Engineer: The surface our nanobody covers is a patch of helices and loops on a Rap1a/Tai family immunity protein from the Burkholderia cepacia complex.

Target: MKRLLVSAMTATVCAQALAADGNELYGWLTSADPMTQMRALGYVQGVLDQDHFSGEAEKFLVAKGAPASPMKHVCRPNGQTGQQIVDIVRRELEQHPEDRTEPGAQIVWSAFVTAFPCRS

Starting nanobody: QVQLVESGGGLVQAGGSLRLSCAASGYTSSIFAMGWYRQAPGKERELVAGITKLRGITYYADSVKGRFTISRDNAKNTVYLQMNSLKPEDTAVYYCAANFSPFGGWDYWGQGTQVTVSS

Co-folded model of the target and the binder:
Amino acid sequence: MKRLLVSAMTATVCAQALAADGNELYGWLTSADPMTQMRALGYVQGVLDQDHFSGEAEKFLVAKGAPASPMKHVCRPNGQTGQQIVDIVRRELEQHPEDRTEPGAQIVWSAFVTAFPCRS
Amino acid sequence: QVQLVESGGGLVQAGGSLRLSCAASGYTSSIFAMGWYRQAPGKERELVAGITKLRGITYYADSVKGRFTISRDNAKNTVYLQMNSLKPEDTAVYYCAANFSPFGGWDYWGQGTQVTVSS
């Protein structure tokens, strides 16, 4: 019994060290401090950049014979401003407060893939 | 760690239906998506369907669209695969899978459940 509890606690600690959750992200997005707002934009843009990179890597692997993944990706139109990007995430967090304990990257990705899915 | 337990496999006549279940236990709070893969003898493992925890975003292989439906019960950390209009080519071992990120592969796998569709 004690061994199982220690193992569970160890795994939990590792997960908590990885990323901001939705509560932290929401705090950044609603802060009056411009530097904190810039942190929020950087976080959100980083998630979107990783999605783009993952999508380009998948295209390369499919061209080499790998099966296509049905995992959706984000397809944003050109010309979105930083403010528009932040507004999309803030609205997601405001509309779904029950999700704020989830990892911030998952919340950002879910918001954008819903708003801007790639056409198959 | 996450453990995945499948159930609901079996033998069914062509045109019939089966419902697979996959219950997740352990550190499920960080699960991003769960899904189903299948592998027939002599074939490569293929993704059948997937569903995300947030917003329930679904994915389907072209070969099963319109016949299979994936769903999720968040309270039970369980995903279901409703398989209708089954064909002999759907015969395979079906594996549940889970991951923690949209950007990588699948981190956890179940032991698999056999689905056999007779002519």

Analyst: All structures and outcomes here are expectations from a structure prediction model, and real binding may differ. Numbering is sequential along each chain, with no antibody scheme.

Engineer: What does I31L do in the binder's CDR1?

Analyst: Predicted binding is unchanged. Both isomers only graze target Gln106. The pose shifts and binder Thr58 gains a backbone hydrogen bond to target Lys72, without evident benefit. The starting design remains the running best.

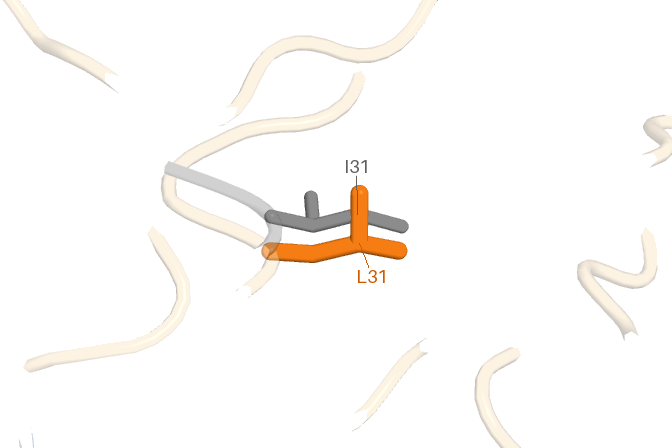
I31L, with no target residue near enough to draw; close-ups show old side chains in gray, new ones in orange and target residues in blue. The close-ups each come from a single predicted structure, whose polar contacts are dashed; the text goes by what most predictions agree on, which may be fewer bonds.

Engineer: And S30W, next door?

Analyst: It is predicted to be tolerated, but isn't kept. Serine's backbone hydrogen bond to target Gln106 gives way to tryptophan packing on target Pro103, perhaps an even trade.

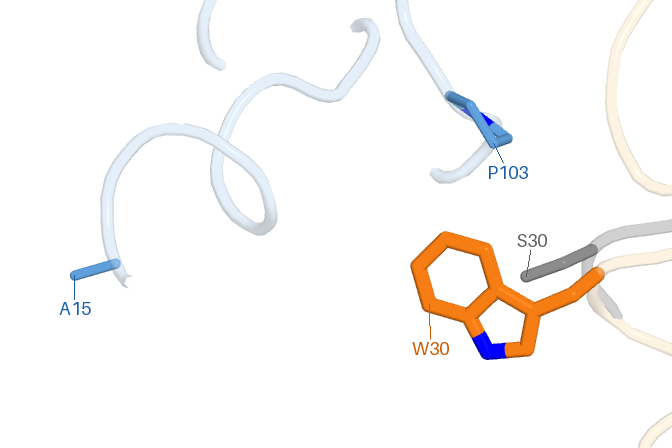
S30W with target Ala15 and Pro103.

Engineer: What about W106F in CDR3?

Analyst: It ranks about level, so the running best stands. Tryptophan only brushes target Met71 and phenylalanine makes no lasting contact, so there is probably little to lose.

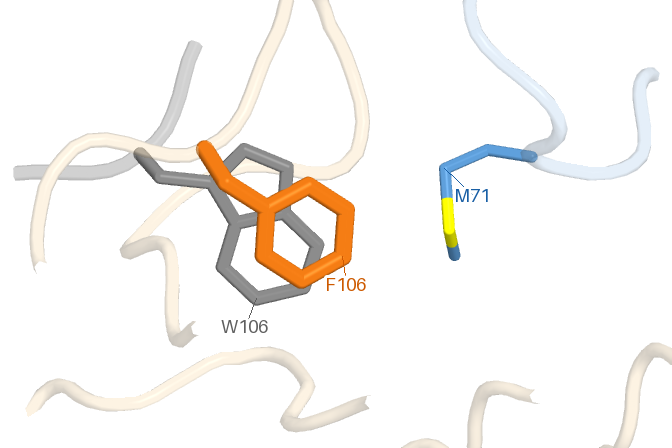
W106F with target Met71.

Engineer: How does R55H fare in CDR2?

Analyst: Predicted binding is sharply reduced. Arginine forms a salt bridge with target Glu92 and rests against His96; with histidine, the binder has no reliable placement. A shorter, mostly neutral side chain probably cannot sustain that charge pair.

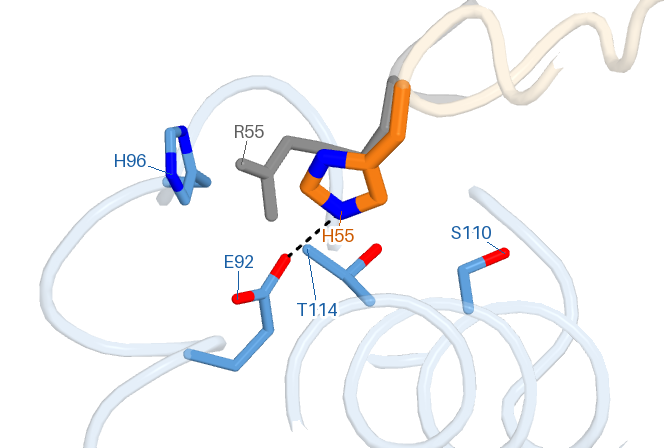
R55H with target Glu92, His96, Ser110 and Thr114.

Engineer: And P102E in CDR3?

Analyst: It ranks lower. Proline lies against target Trp109, and the glutamate design's pose is uncertain. A flexible, charged residue may suit that aromatic surface poorly, and the loop loses proline's rigidity.

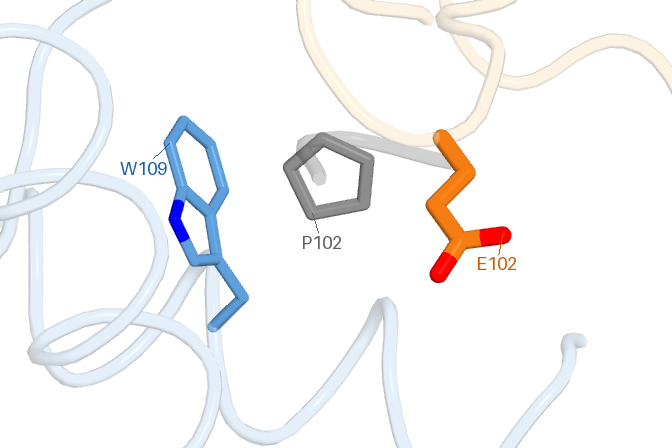
P102E laid onto the earlier pose, with target Trp109.

Engineer: Suppose F32K in CDR1 comes with F103L in CDR3?

Analyst: The pair is predicted to be damaging. Binder Phe32 packs against target Gln106 and Trp109, and binder Phe103 against Gln50, Asp51 and Trp109. Without both rings no dependable pose emerges, though either change could be responsible.

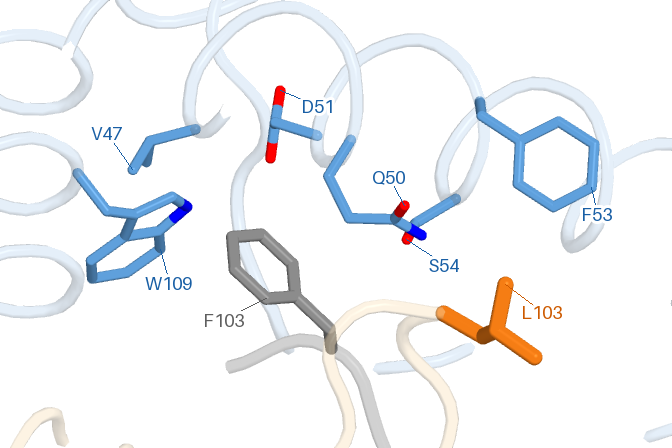
F103L with target Val47, Gln50, Asp51 and Trp109.

Engineer: What of S30T with R55Y?

Analyst: That design ranks far lower. Its placement is unresolved, leaving serine's bond to target Gln106 and arginine's bridge to Glu92 without clear replacements. Losing the positive charge fits the histidine result, but threonine may contribute too.

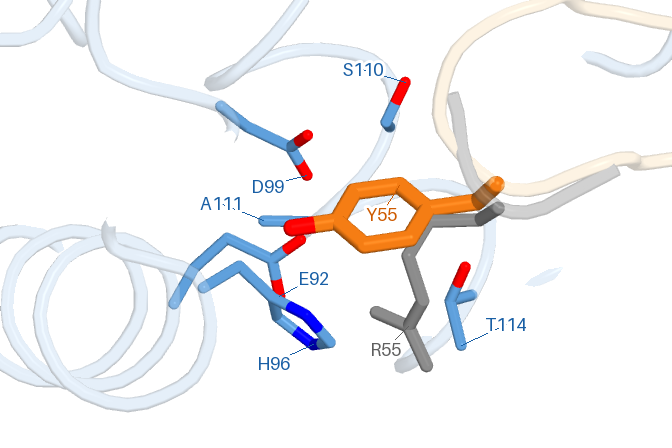
R55Y laid onto the earlier pose, with target Glu92, His96 and Asp99.

Engineer: What happens with K53N in CDR2?

Analyst: Predicted binding is improved, making this the running best. Lysine's salt bridge with target Glu102 becomes a glancing contact. Meanwhile binder Thr52 settles against target Trp109, and binder Thr58 makes its backbone bond to Lys72. The shorter side chain may let the loop seat better, outweighing the lost charge pair.

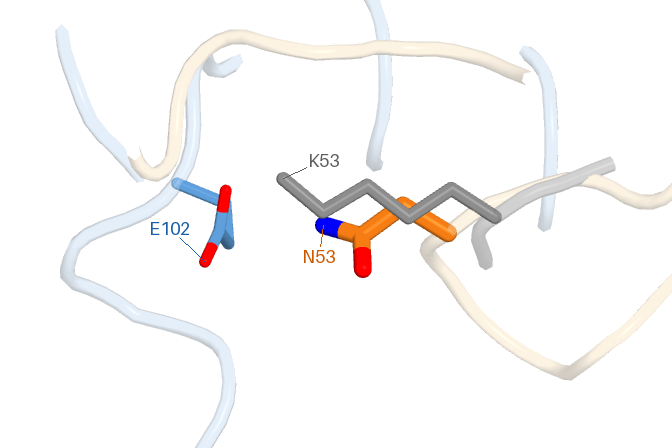
K53N with target Glu102.

Engineer: With that in place, what about F103R in CDR3?

Analyst: It is predicted to be highly damaging. Phenylalanine now contacts target Val47, Gln50, Asp51 and Trp109, whereas arginine yields no trustworthy pose. Despite the nearby aspartate, this site seems to favor a hydrophobic ring over a positive charge.

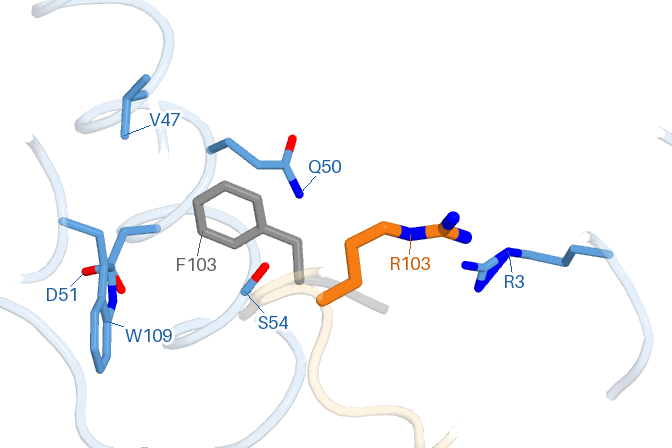
F103R with target Val47, Gln50, Asp51 and Trp109.

Engineer: And F100R, in the same loop?

Analyst: It ranks much lower, with an uncertain pose. Binder Phe100 bonds to target Gln106 through its backbone, which arginine also has, so contacts don't explain this. The ring might support the loop's shape.

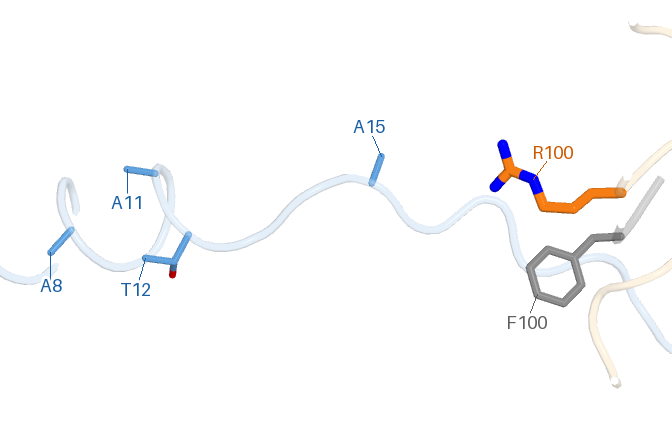
F100R with target Ala8, Ala11, Thr12 and Ala15.

Engineer: How about T52H in CDR2 together with F100A?

Analyst: Predicted binding is greatly reduced. Threonine's packing on target Trp109 and phenylalanine's backbone bond to Gln106 give way to an unsettled complex. Histidine may crowd the interface, or alanine may leave CDR3 unsupported; the two can't be separated.

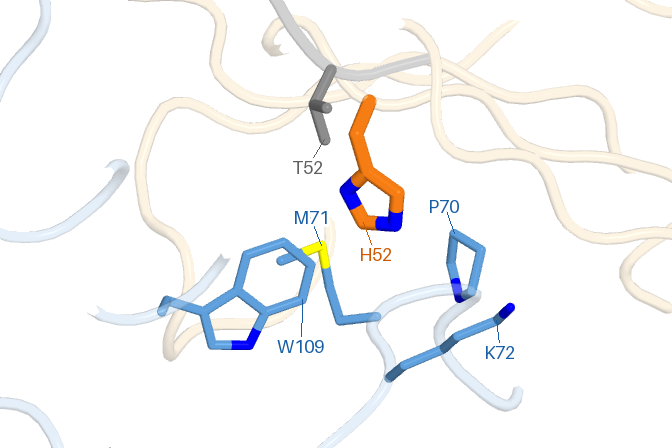
T52H with target Pro70, Met71, Lys72 and Trp109.

Engineer: What do T52A and L54I do in CDR2?

Analyst: Together they rank higher and become the running best. Alanine keeps threonine's contact with target Trp109 and adds Met71. Isoleucine keeps leucine's contacts with target Asp99, Glu102, Gln106 and Ile107, and adds Ser110.

The pose shifts: binder Ala33 meets target Pro70, while framework Tyr37 packs against target Pro67 and hydrogen-bonds to the Ala68 backbone. Binder Ile57 and Thr58 lose target Lys72, and binder Tyr59 loses Pro70. Compact nonpolar side chains may allow a closer fit, but neither change earns the credit alone.

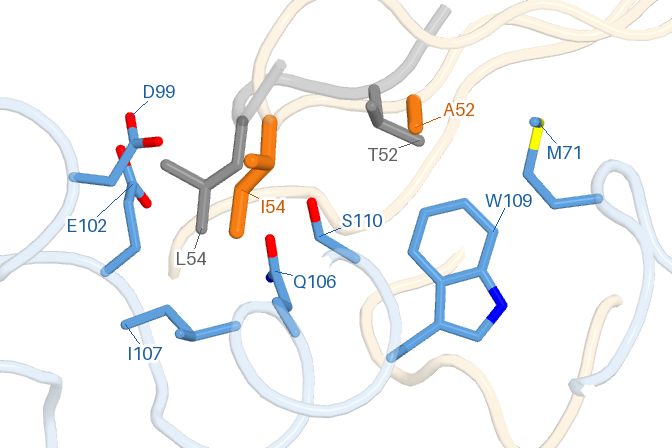
L54I and T52A with target Met71, Asp99, Glu102, Gln106, Ile107, Trp109 and Ser110.

Engineer: From there, what about F32L with I54F?

Analyst: This pair is predicted to be very damaging, and no convincing pose forms. Binder Phe32 covers target Met71, Gln106 and Trp109, while Ile54 fits against the stretch from target Asp99 to Ser110. Leucine may underfill the first site, or phenylalanine overfill the second.

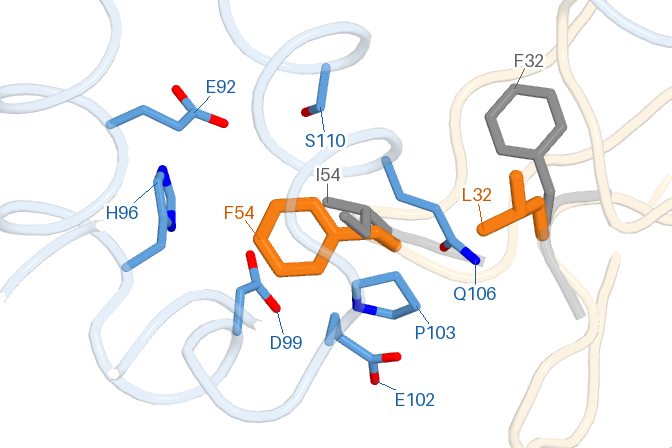
I54F and F32L laid onto the earlier pose, with target Asp99, Glu102, Gln106 and Ser110.

Engineer: And I57G in CDR2 with P102H in CDR3?

Analyst: The design ranks far lower and cannot be placed with confidence. Isoleucine lies on target Met71, Trp109 and Ser110, and proline on Ala105 and Trp109. Both changes remove nonpolar packing and may loosen their loops, so the cause stays ambiguous.

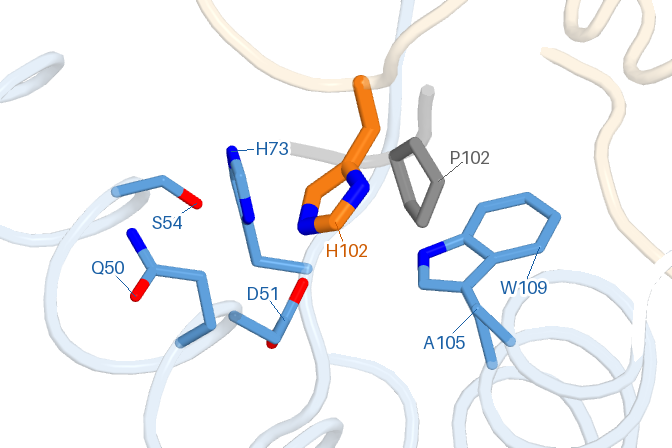
P102H with target Ser54, His73, Ala105 and Trp109.

Engineer: What does G104S do in CDR3?

Analyst: Predicted binding is reduced. Glycine just skims target Ser69, and serine holds no stable contact. Binder Ile57 also loses target Met71, and binder Pro102 loses Ala105. The loop may need a backbone shape that glycine adopts more easily.

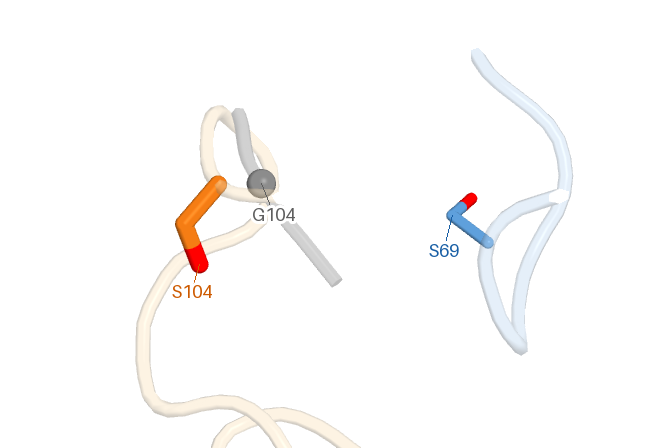
G104S with target Ser69.

Engineer: And S30G in CDR1?

Analyst: It ranks far lower. In the running best, serine hydrogen-bonds to target Glu102, packs against Pro103 and makes a backbone bond to Gln106; glycine only grazes Gln106. Binder Ile54 gains target Trp109, but binder Ala33, Ala52 and Asn53 lose target Pro70, Met71 and Gln106, respectively. Since tryptophan is tolerated in the starting design, the cause may be glycine's flexibility or lack of a side chain.

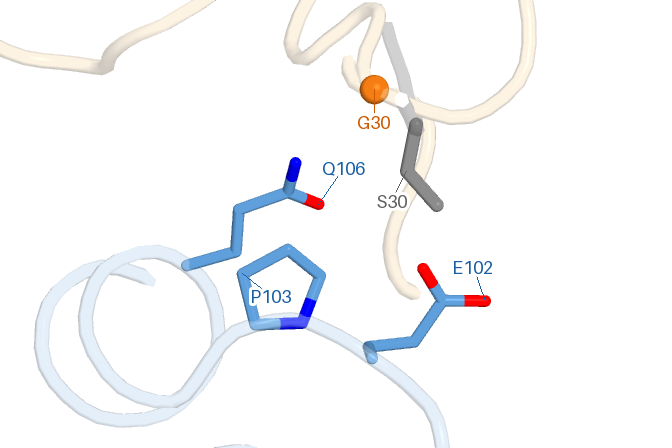
S30G with target Glu102, Pro103 and Gln106.

Engineer: How does D107L fare in CDR3?

Analyst: Predicted binding is greatly improved, and this becomes the running best. Aspartate has no consistent partner, whereas leucine packs against target Pro67 and Pro70, whose nonpolar rings plausibly suit it better. Binder Ile54 gains target Trp109, and binder Pro102 gains Gln106. That apparently outweighs binder Ser30 losing target Glu102 and Pro103, and binder Asn53 losing its bond to Gln106.

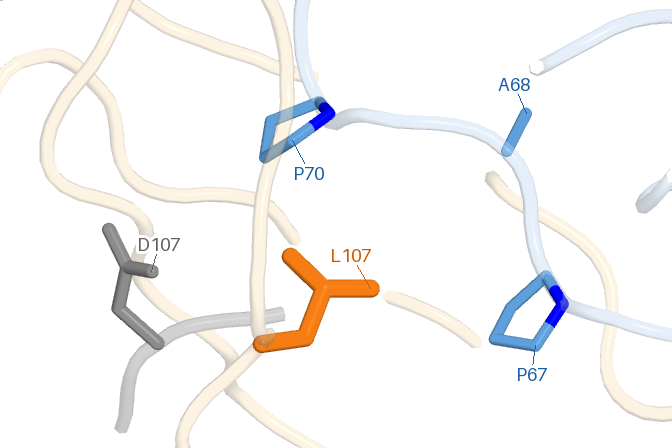
D107L with target Pro67, Ala68 and Pro70.

Engineer: What about N53R with L107V?

Analyst: They are predicted to be strongly damaging. Arginine turns asparagine's hydrogen bond to target Glu102 into a salt bridge, but valine loses leucine's hold on both prolines. Binder Ile57 gains target Val113, while binder Ala33, Tyr59 and Pro102 lose target Pro70, Met71 and Ala105, respectively. Valine may be too short, though arginine could also unseat CDR2.

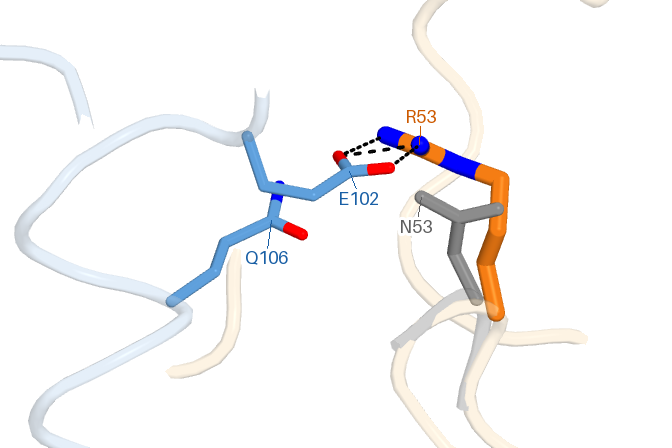
N53R with target Glu102 and Gln106.

Engineer: Which design is best overall?

Analyst: The one carrying K53N, T52A, L54I and D107L. It ranks far higher than the start, with a confidently predicted interface.

Final nanobody: QVQLVESGGGLVQAGGSLRLSCAASGYTSSIFAMGWYRQAPGKERELVAGIANIRGITYYADSVKGRFTISRDNAKNTVYLQMNSLKPEDTAVYYCAANFSPFGGWLYWGQGTQVTVSS

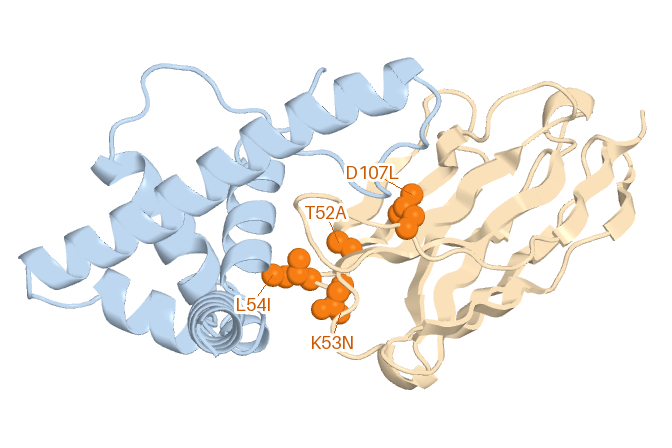
The final complex, with the target pale blue, the binder pale orange and side chains differing from the start as orange spheres.

Engineer: So what does this target want from a binder?

Analyst: The predictions favor nonpolar packing around target Met71 and Trp109, supplied by binder Phe32, a small Ala52, Ile54, Ile57 and a rigid Pro102, though several of these are only changed in pairs. They favor binder Phe103 against target Val47, Gln50 and Asp51, and a hydrophobic side chain with leucine's reach at binder position 107, joining framework Tyr37 on the target's proline-bearing loop.

Among polar contacts, they favor binder Arg55 paired with target Glu92, but neutral Asn53 beside target Glu102, so a salt bridge isn't automatically an advantage. They also favor keeping binder Phe100 and Gly104, possibly for loop shape. They disfavor glycine at binder position 30, removing the positive charge at 55, arginine at 100 or 103, and glutamate at 102.